# Tracing sequence changes in a minibinder against a Kribbella HEAT repeat protein

The target was a HEAT repeat protein from Kribbella.

Target sequence: MKPIRLPLREEFAALLTKLVAAVGEAPDLYADYGRWQLYRVAAADAGLRELLLSVVEEEPDRALARAVVVYMLEQVGPDEHAQWIERLGEGEREFAERRSTEWRVLLRAREHALSRDEVETSLDGWSDWLQLRIPPYVEAEARRIIEERGRTARIRQLAKAPNDLKN

Starting binder sequence: MTSKEKAIKAAKKIAKKAEKNKDLFVSIERREDFVKVVESLSEDDYEKLIKLFDYGDRNKEKALSSKDEKIKKAVFIFLMYGDEVLFS

Predicted structure:
Amino acid sequence: MKPIRLPLREEFAALLTKLVAAVGEAPDLYADYGRWQLYRVAAADAGLRELLLSVVEEEPDRALARAVVVYMLEQVGPDEHAQWIERLGEGEREFAERRSTEWRVLLRAREHALSRDEVETSLDGWSDWLQLRIPPYVEAEARRIIEERGRTARIRQLAKAPNDLKN
Amino acid sequence: MTSKEKAIKAAKKIAKKAEKNKDLFVSIERREDFVKVVESLSEDDYEKLIKLFDYGDRNKEKALSSKDEKIKKAVFIFLMYGDEVLFS
Repeated sequence: MKPIRLPLREEFAALLTKLVAAVGEAPDLYADYGRWQLYRVAAADAGLRELLLSVVEEEPDRALARAVVVYMLEQVGPDEHAQWIERLGEGEREFAERRSTEWRVLLRAREHALSRDEVETSLDGWSDWLQLRIPPYVEAEARRIIEERGRTARIRQLAKAPNDLKN
Repeated sequence: MTSKEKAIKAAKKIAKKAEKNKDLFVSIERREDFVKVVESLSEDDYEKLIKLFDYGDRNKEKALSSKDEKIKKAVFIFLMYGDEVLFS
């Protein structure tokens, strides 16, 4: 598969140069795969987050920018989600905002603070992503609800045997 | 259906869904190249890719990122574009 190449604006190229120097790797910066590889390595380093925020804001491939933001929602706590989402344009934010909301639900479940009644009431409004990830962290009654009402066969199967997919 | 057939079907489903949401991909060429990359994988890699796709297990990307450039690109494409396409 051929990488997609875009001309680099001077300001963006300068940010990438700083990021390459900090990461110590120089992939093909004209290709989205090269920039994606760089960004994922940078995302693992909390000391590079301010630089990565600036890079994401200037990234000309807005699908790549959104993918990085969604990835960072996994890497940082919910209190930091807003600053990442704000690097996206207003018409680019909806998916990340929904994922951020659902991360908060998942984190409450991981802290054993998600009740059976909340599952019963909210399940149909959750994305497949959240329905798939909740079962390991809720009590048997809540898991039974997901086993019966989960949107897909894979979600229902996981609710039956949730420890098969523990992280 | 074989693991290869399942992986190709999944890749075509992602590519078709991405046509309806053009903001998720840089170009149509990227979507077509994605299917070609998936078609070139080994049978063992097809099974791993389908499980990653079905479960969204991003930690599998490291297990698939040997020196095989085709597998590395397929994993990055699924992780870069697949999450939003599949779990919107």

All structures and binding outcomes here were computed predictions, not measurements.

## 1. Binder positions 61 and 80

Changing glutamate 61 to aspartate and methionine 80 to arginine was predicted to make the binder bind worse. Neither this candidate nor the starting design could be placed reliably on the target, so contacts offered no explanation. The starting design remained the parent sequence, the basis for further changes.

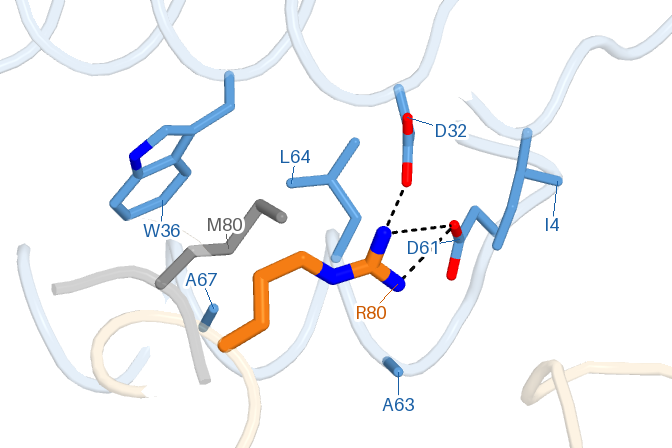
Methionine 80 to arginine near target Asp32, Trp36 and Leu64, with the old side chain gray, the new one orange and target residues blue. Dashes in these pictures mark polar contacts in a single prediction; the text counts only contacts that most of the models share.

## 2. Binder positions 33, 80, 84 and 87

Where aspartate 33 went to glutamate, methionine 80 to tyrosine, glutamate 84 to leucine and phenylalanine 87 to serine, predicted affinity slipped. The binder's placement remained uncertain, and no single change could be blamed. None was kept.

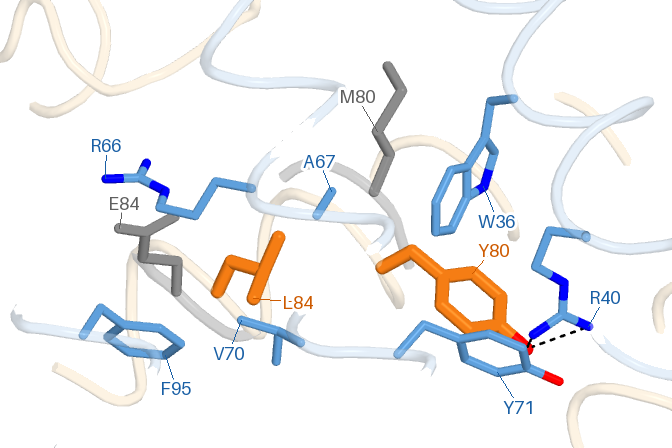
Methionine 80 to tyrosine and glutamate 84 to leucine, with target Trp36, Arg66 and Phe95.

## 3. Binder position 80

Methionine 80 to leucine gave a binder predicted to be tighter than the parent sequence. A defined complex now emerged, with Leu80, in binder helix 5, resting against target Ala63 and Leu64. This nonpolar patch may have suited a compact hydrophobic side chain better than flexible methionine, or the larger arginine and tyrosine tried in combinations. Leu80 was carried forward.

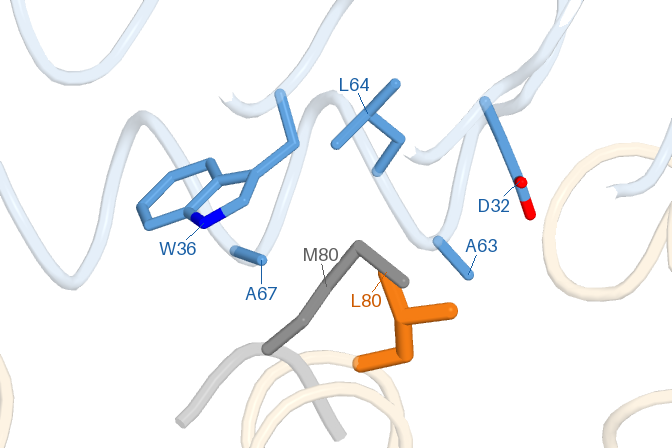
Methionine 80 to leucine, with target Ala63, Leu64 and Ala67.

## 4. Binder positions 28, 58, 83 and 84

As a result of changing isoleucine 28 to lysine, arginine 58 to isoleucine, aspartate 83 to methionine and glutamate 84 to proline, a great deal of predicted affinity was gained. In binder helix 6, Met83 traded the aspartate's salt bridge with target Arg99 for packing against that residue, while Pro84 gave up the glutamate's bridge to target Arg66. Both positions still touched target Phe95, whose ring plausibly preferred nonpolar neighbors.

The binder's loop residue Ile58 reached target Leu165, where arginine had made no lasting contact, and position 28 stayed unengaged. Binder Tyr55 gained packing with target Leu132 and a backbone hydrogen bond to target Arg133, replacing one from binder Phe53. No change could be credited alone, and all four entered the parent sequence.

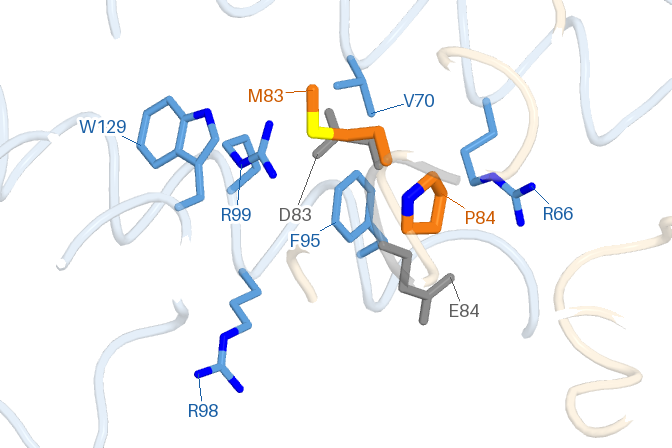
Aspartate 83 to methionine and glutamate 84 to proline, with target Arg66, Phe95 and Arg99.

## 5. Binder positions 58, 59, 83 and 87

For the candidate changing isoleucine 58 to asparagine, asparagine 59 to proline, methionine 83 to lysine and phenylalanine 87 to isoleucine, binding was expected to be far weaker than the parent's. No reliable complex formed in the model.

In the parent, Ile58 had touched target Leu165, Asn59 had hydrogen-bonded to the backbone of target Asn167, Met83 had met target Phe95 and Arg99, and Phe87 had lain against target Asp128, Trp129 and Leu132. Losing hydrophobic surface and putting a positive charge near Arg99 could both have hurt. The changes were discarded.

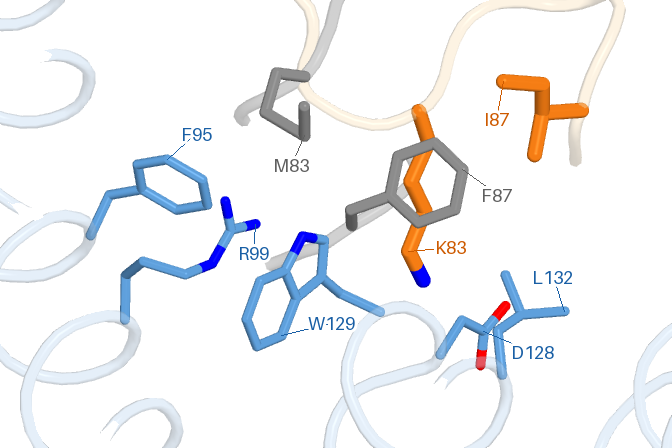
Phenylalanine 87 to isoleucine and methionine 83 to lysine, overlaid on the parent's pose beside target Phe95, Arg99 and Trp129.

## 6. Binder position 70

The lysine 70 to asparagine candidate showed far poorer modelled binding. Neither residue at this helix 5 position steadily touched the target, yet binder Arg30 lost its salt bridge to target Asp61, and binder Tyr55 its backbone bond to target Arg133. Local contacts did not explain this, although asparagine's low helix propensity might have disturbed the fold. Lys70 stayed.

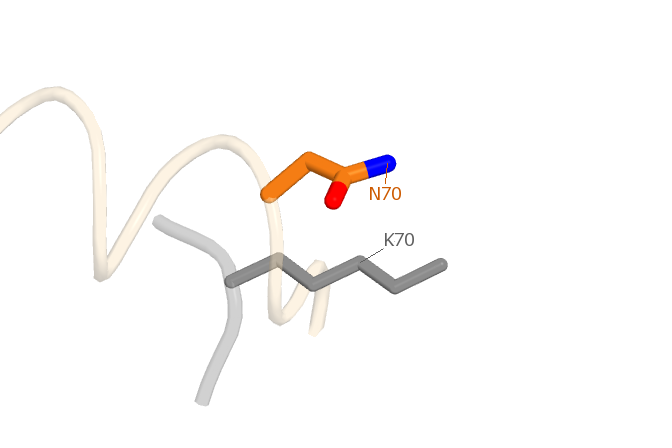
Lysine 70 to asparagine, with no target residue near enough to draw.

## 7. Binder position 55

Changing tyrosine 55 to arginine made the binder bind far worse in the prediction. From binder helix 3, the tyrosine had nestled among target Leu132, Arg154, Leu158 and Leu165, its backbone bonded to target Arg133. With arginine, the binder had no dependable placement. A leucine-rich site already bearing a positive charge probably suited an aromatic ring much better than another cation. Tyr55 was retained.

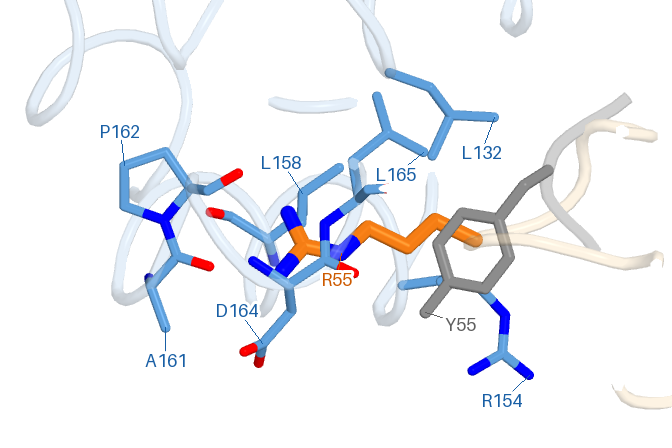
Tyrosine 55 to arginine, overlaid on the parent's pose among target Leu132, Arg154, Leu158 and Leu165.

## 8. Binder positions 30, 57, 61 and 79

Where arginine 30 went to asparagine, aspartate 57 to leucine, glutamate 61 to aspartate and leucine 79 to alanine, computed affinity fell sharply, and the binding arrangement became uncertain.

The parent had formed salt bridges from Arg30 to target Asp32 and Asp61, from Asp57 to target Arg133, and from Glu61 to target Arg40. Its Leu79 had leaned on target Trp36. Removing two charges, shortening an acid and trimming a hydrophobic side chain probably sacrificed too much, though the individual costs were unknown. The parent sequence stood.

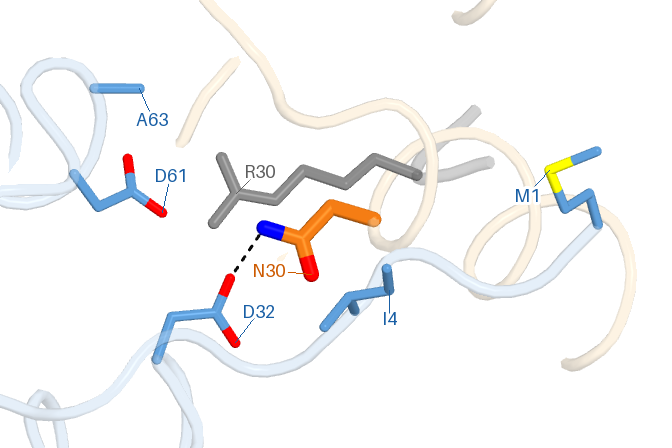
Arginine 30 to asparagine, with target Ile4, Asp32 and Asp61.

## 9. Binder position 84

Proline 84 to tyrosine gave a binder predicted to be far looser than the parent sequence. Tyrosine kept the contact with target Phe95 and added one with target Arg66. However, binder Leu80 and Tyr55 lost their backbone bonds to target Arg66 and Arg133, respectively, and binder Lys60 no longer lay against target Tyr71. The bulky ring, or the loss of proline's rigidity, may have shifted the binder. Pro84 stayed.

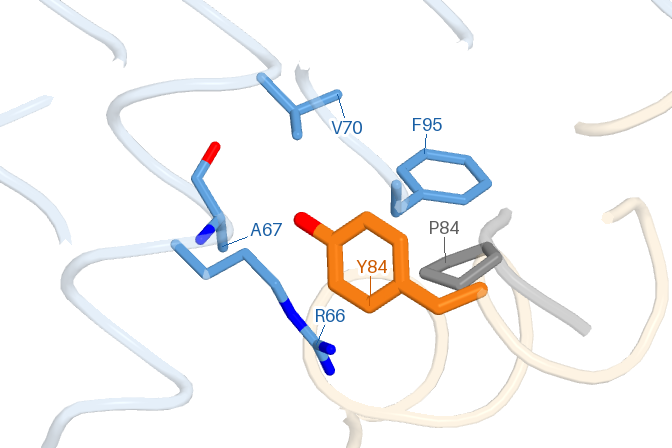
Proline 84 to tyrosine, with target Arg66 and Phe95.

## 10. Binder positions 26 and 63

As a result of changing valine 26 to isoleucine and alanine 63 to leucine, modelled affinity was gained. Unlike valine, the binder's loop residue Ile26 grazed target Ala63, while binder position 63, in helix 4, made no steady target contact before or after. Elsewhere, binder Glu29 met target Met1, and binder Asp57 gained a hydrogen bond to target Trp129. The larger hydrophobic side chains may have helped indirectly, by adjusting the binder's own packing. Both were carried forward.

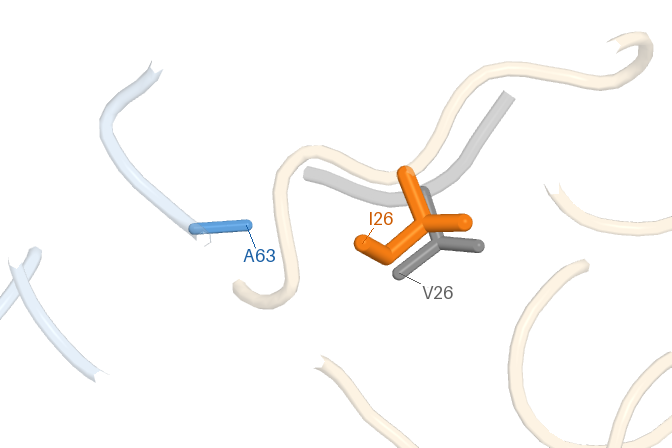
Valine 26 to isoleucine, with target Ala63.

## 11. Binder positions 25, 51, 57 and 69

For the candidate changing phenylalanine 25 to leucine, lysine 51 to glutamate, aspartate 57 to alanine and glutamate 69 to valine, binding was expected to be weaker than the parent's. Binder Leu25 kept contact with target Arg62 but lost Glu92, and position 51 remained peripheral.

Binder Ala57 forfeited the salt bridge to target Arg133 and the hydrogen bond to target Trp129. Binder Val69 replaced hydrogen bonds to target Tyr33 and Gln37 with packing against Tyr33. These polar losses plausibly outweighed contacts gained elsewhere, and the candidate was dropped.

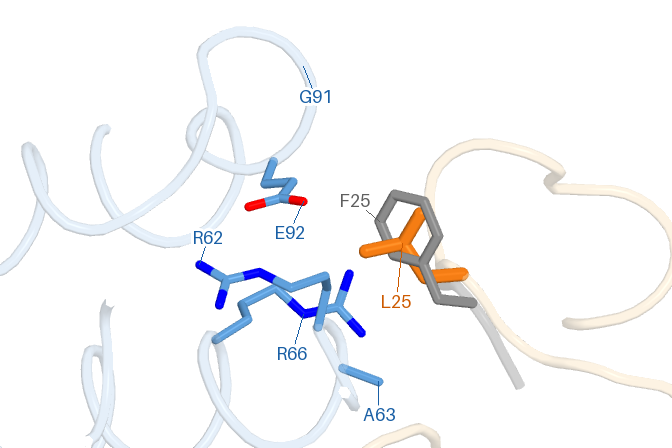
Phenylalanine 25 to leucine, with target Arg62 and Glu92.

## 12. Binder positions 68 and 77

The candidate changing aspartate 68 to serine and isoleucine 77 to phenylalanine showed essentially unchanged predicted binding. Neither position, in a loop and helix 5 respectively, engaged the target before or after. Binder Leu80 and Tyr81 picked up contacts with target Ala67 and Ala63, while binder Glu29 lost target Met1, with no evident net benefit. The parent sequence was kept.

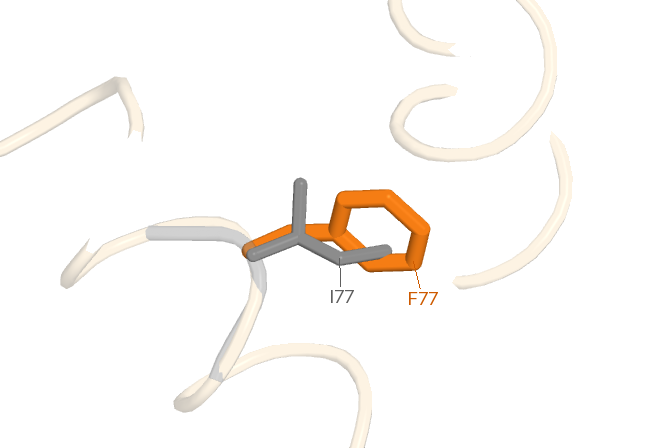
Isoleucine 77 to phenylalanine, with no target residue within drawing range.

## 13. Binder positions 30 and 33

Changing arginine 30 to lysine and aspartate 33 to asparagine made little difference to computed binding. In binder helix 2, Lys30 preserved the salt bridge to target Asp32 and added one to target Asp61, which this parent lacked. Binder position 33 remained unengaged. Either positive residue apparently served at position 30, and neither change was adopted.

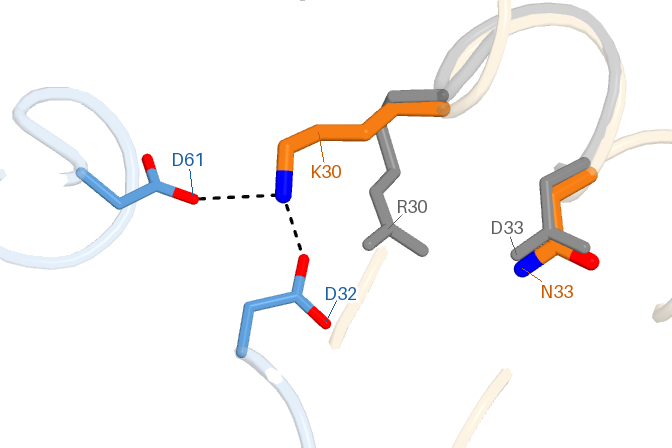
Arginine 30 to lysine and aspartate 33 to asparagine, with target Asp32 and Asp61.

## 14. Binder position 81

Where tyrosine 81 went to phenylalanine, predicted affinity was roughly preserved. Neither ring at this loop position held a lasting target contact, suggesting that the hydroxyl was dispensable. Binder Asp23 lost its backbone bond to target Arg66, and binder Glu29 its contact with target Met1, at no apparent cost. Tyr81 stayed.

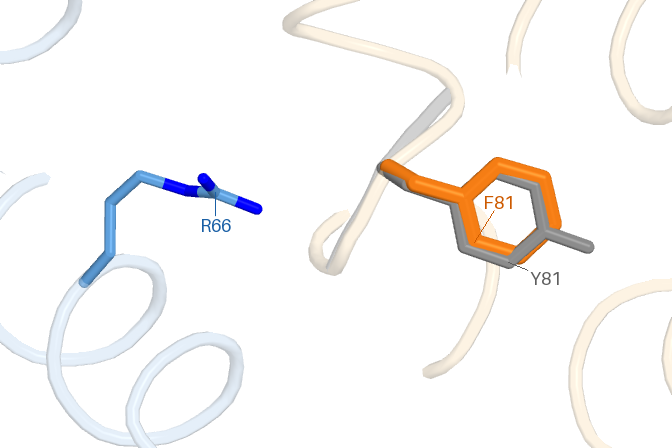
Tyrosine 81 to phenylalanine, with target Arg66.

## 15. Binder positions 30 and 71

Arginine 30 to lysine with isoleucine 71 to leucine gave a binder predicted to be on par with the parent sequence. Lys30 again maintained the bridge to target Asp32, and position 71, in binder helix 5, had no steady target partner in either form. Binder Ile26 settled against target Ala63 as binder Glu29 left target Met1. These conservative changes were not kept.

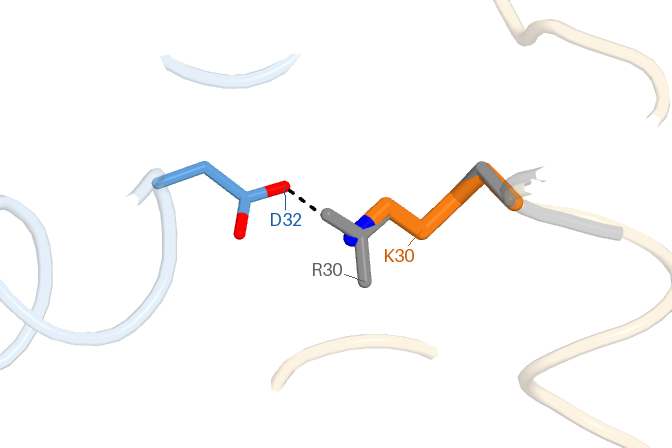
Arginine 30 to lysine, with target Asp32.

## What the predictions favored

Candidate 10 was the best overall, with far stronger predicted binding than the start and a confidently modelled interface. It carried Ile26, Lys28, Ile58, Leu63, Leu80, Met83 and Pro84.

Final binder sequence: MTSKEKAIKAAKKIAKKAEKNKDLFISKERREDFVKVVESLSEDDYEKLIKLFDYGDINKEKLLSSKDEKIKKAVFIFLLYGMPVLFS

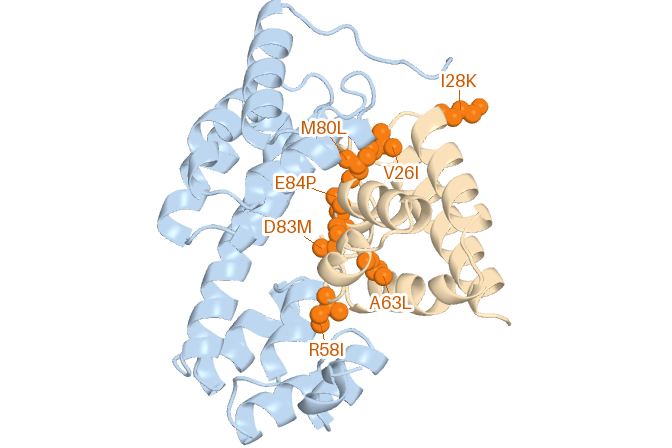
The final complex, with the target pale blue, the binder pale orange and side chains differing from the start as orange spheres.

The predictions favored hydrophobic side chains matched to each target patch. Single changes supported leucine at binder position 80 against target Ala63 and Leu64, tyrosine at 55 against target Leu132, Arg154 and Leu165, and proline at 84 against target Phe95. Combined changes suggested roles for binder Ile58, Leu79, Met83 and Phe87. Binder Phe76 covered target Tyr33 and Trp36 but was never varied.

Around these, the favored design paired charges: arginine at binder position 30 facing target Asp32, with lysine tolerated, and acids at 57 and 61 facing target Arg133 and Arg40. Binder Glu69 supplied hydrogen bonds to target Tyr33 and Gln37, and the binder's backbone bonded to target Arg66, Arg99 and Arg133.

The predictions argued against arginine at binder position 55, tyrosine at 84, stripping several polar contacts together, and asparagine at 70, even though that position lay outside the interface.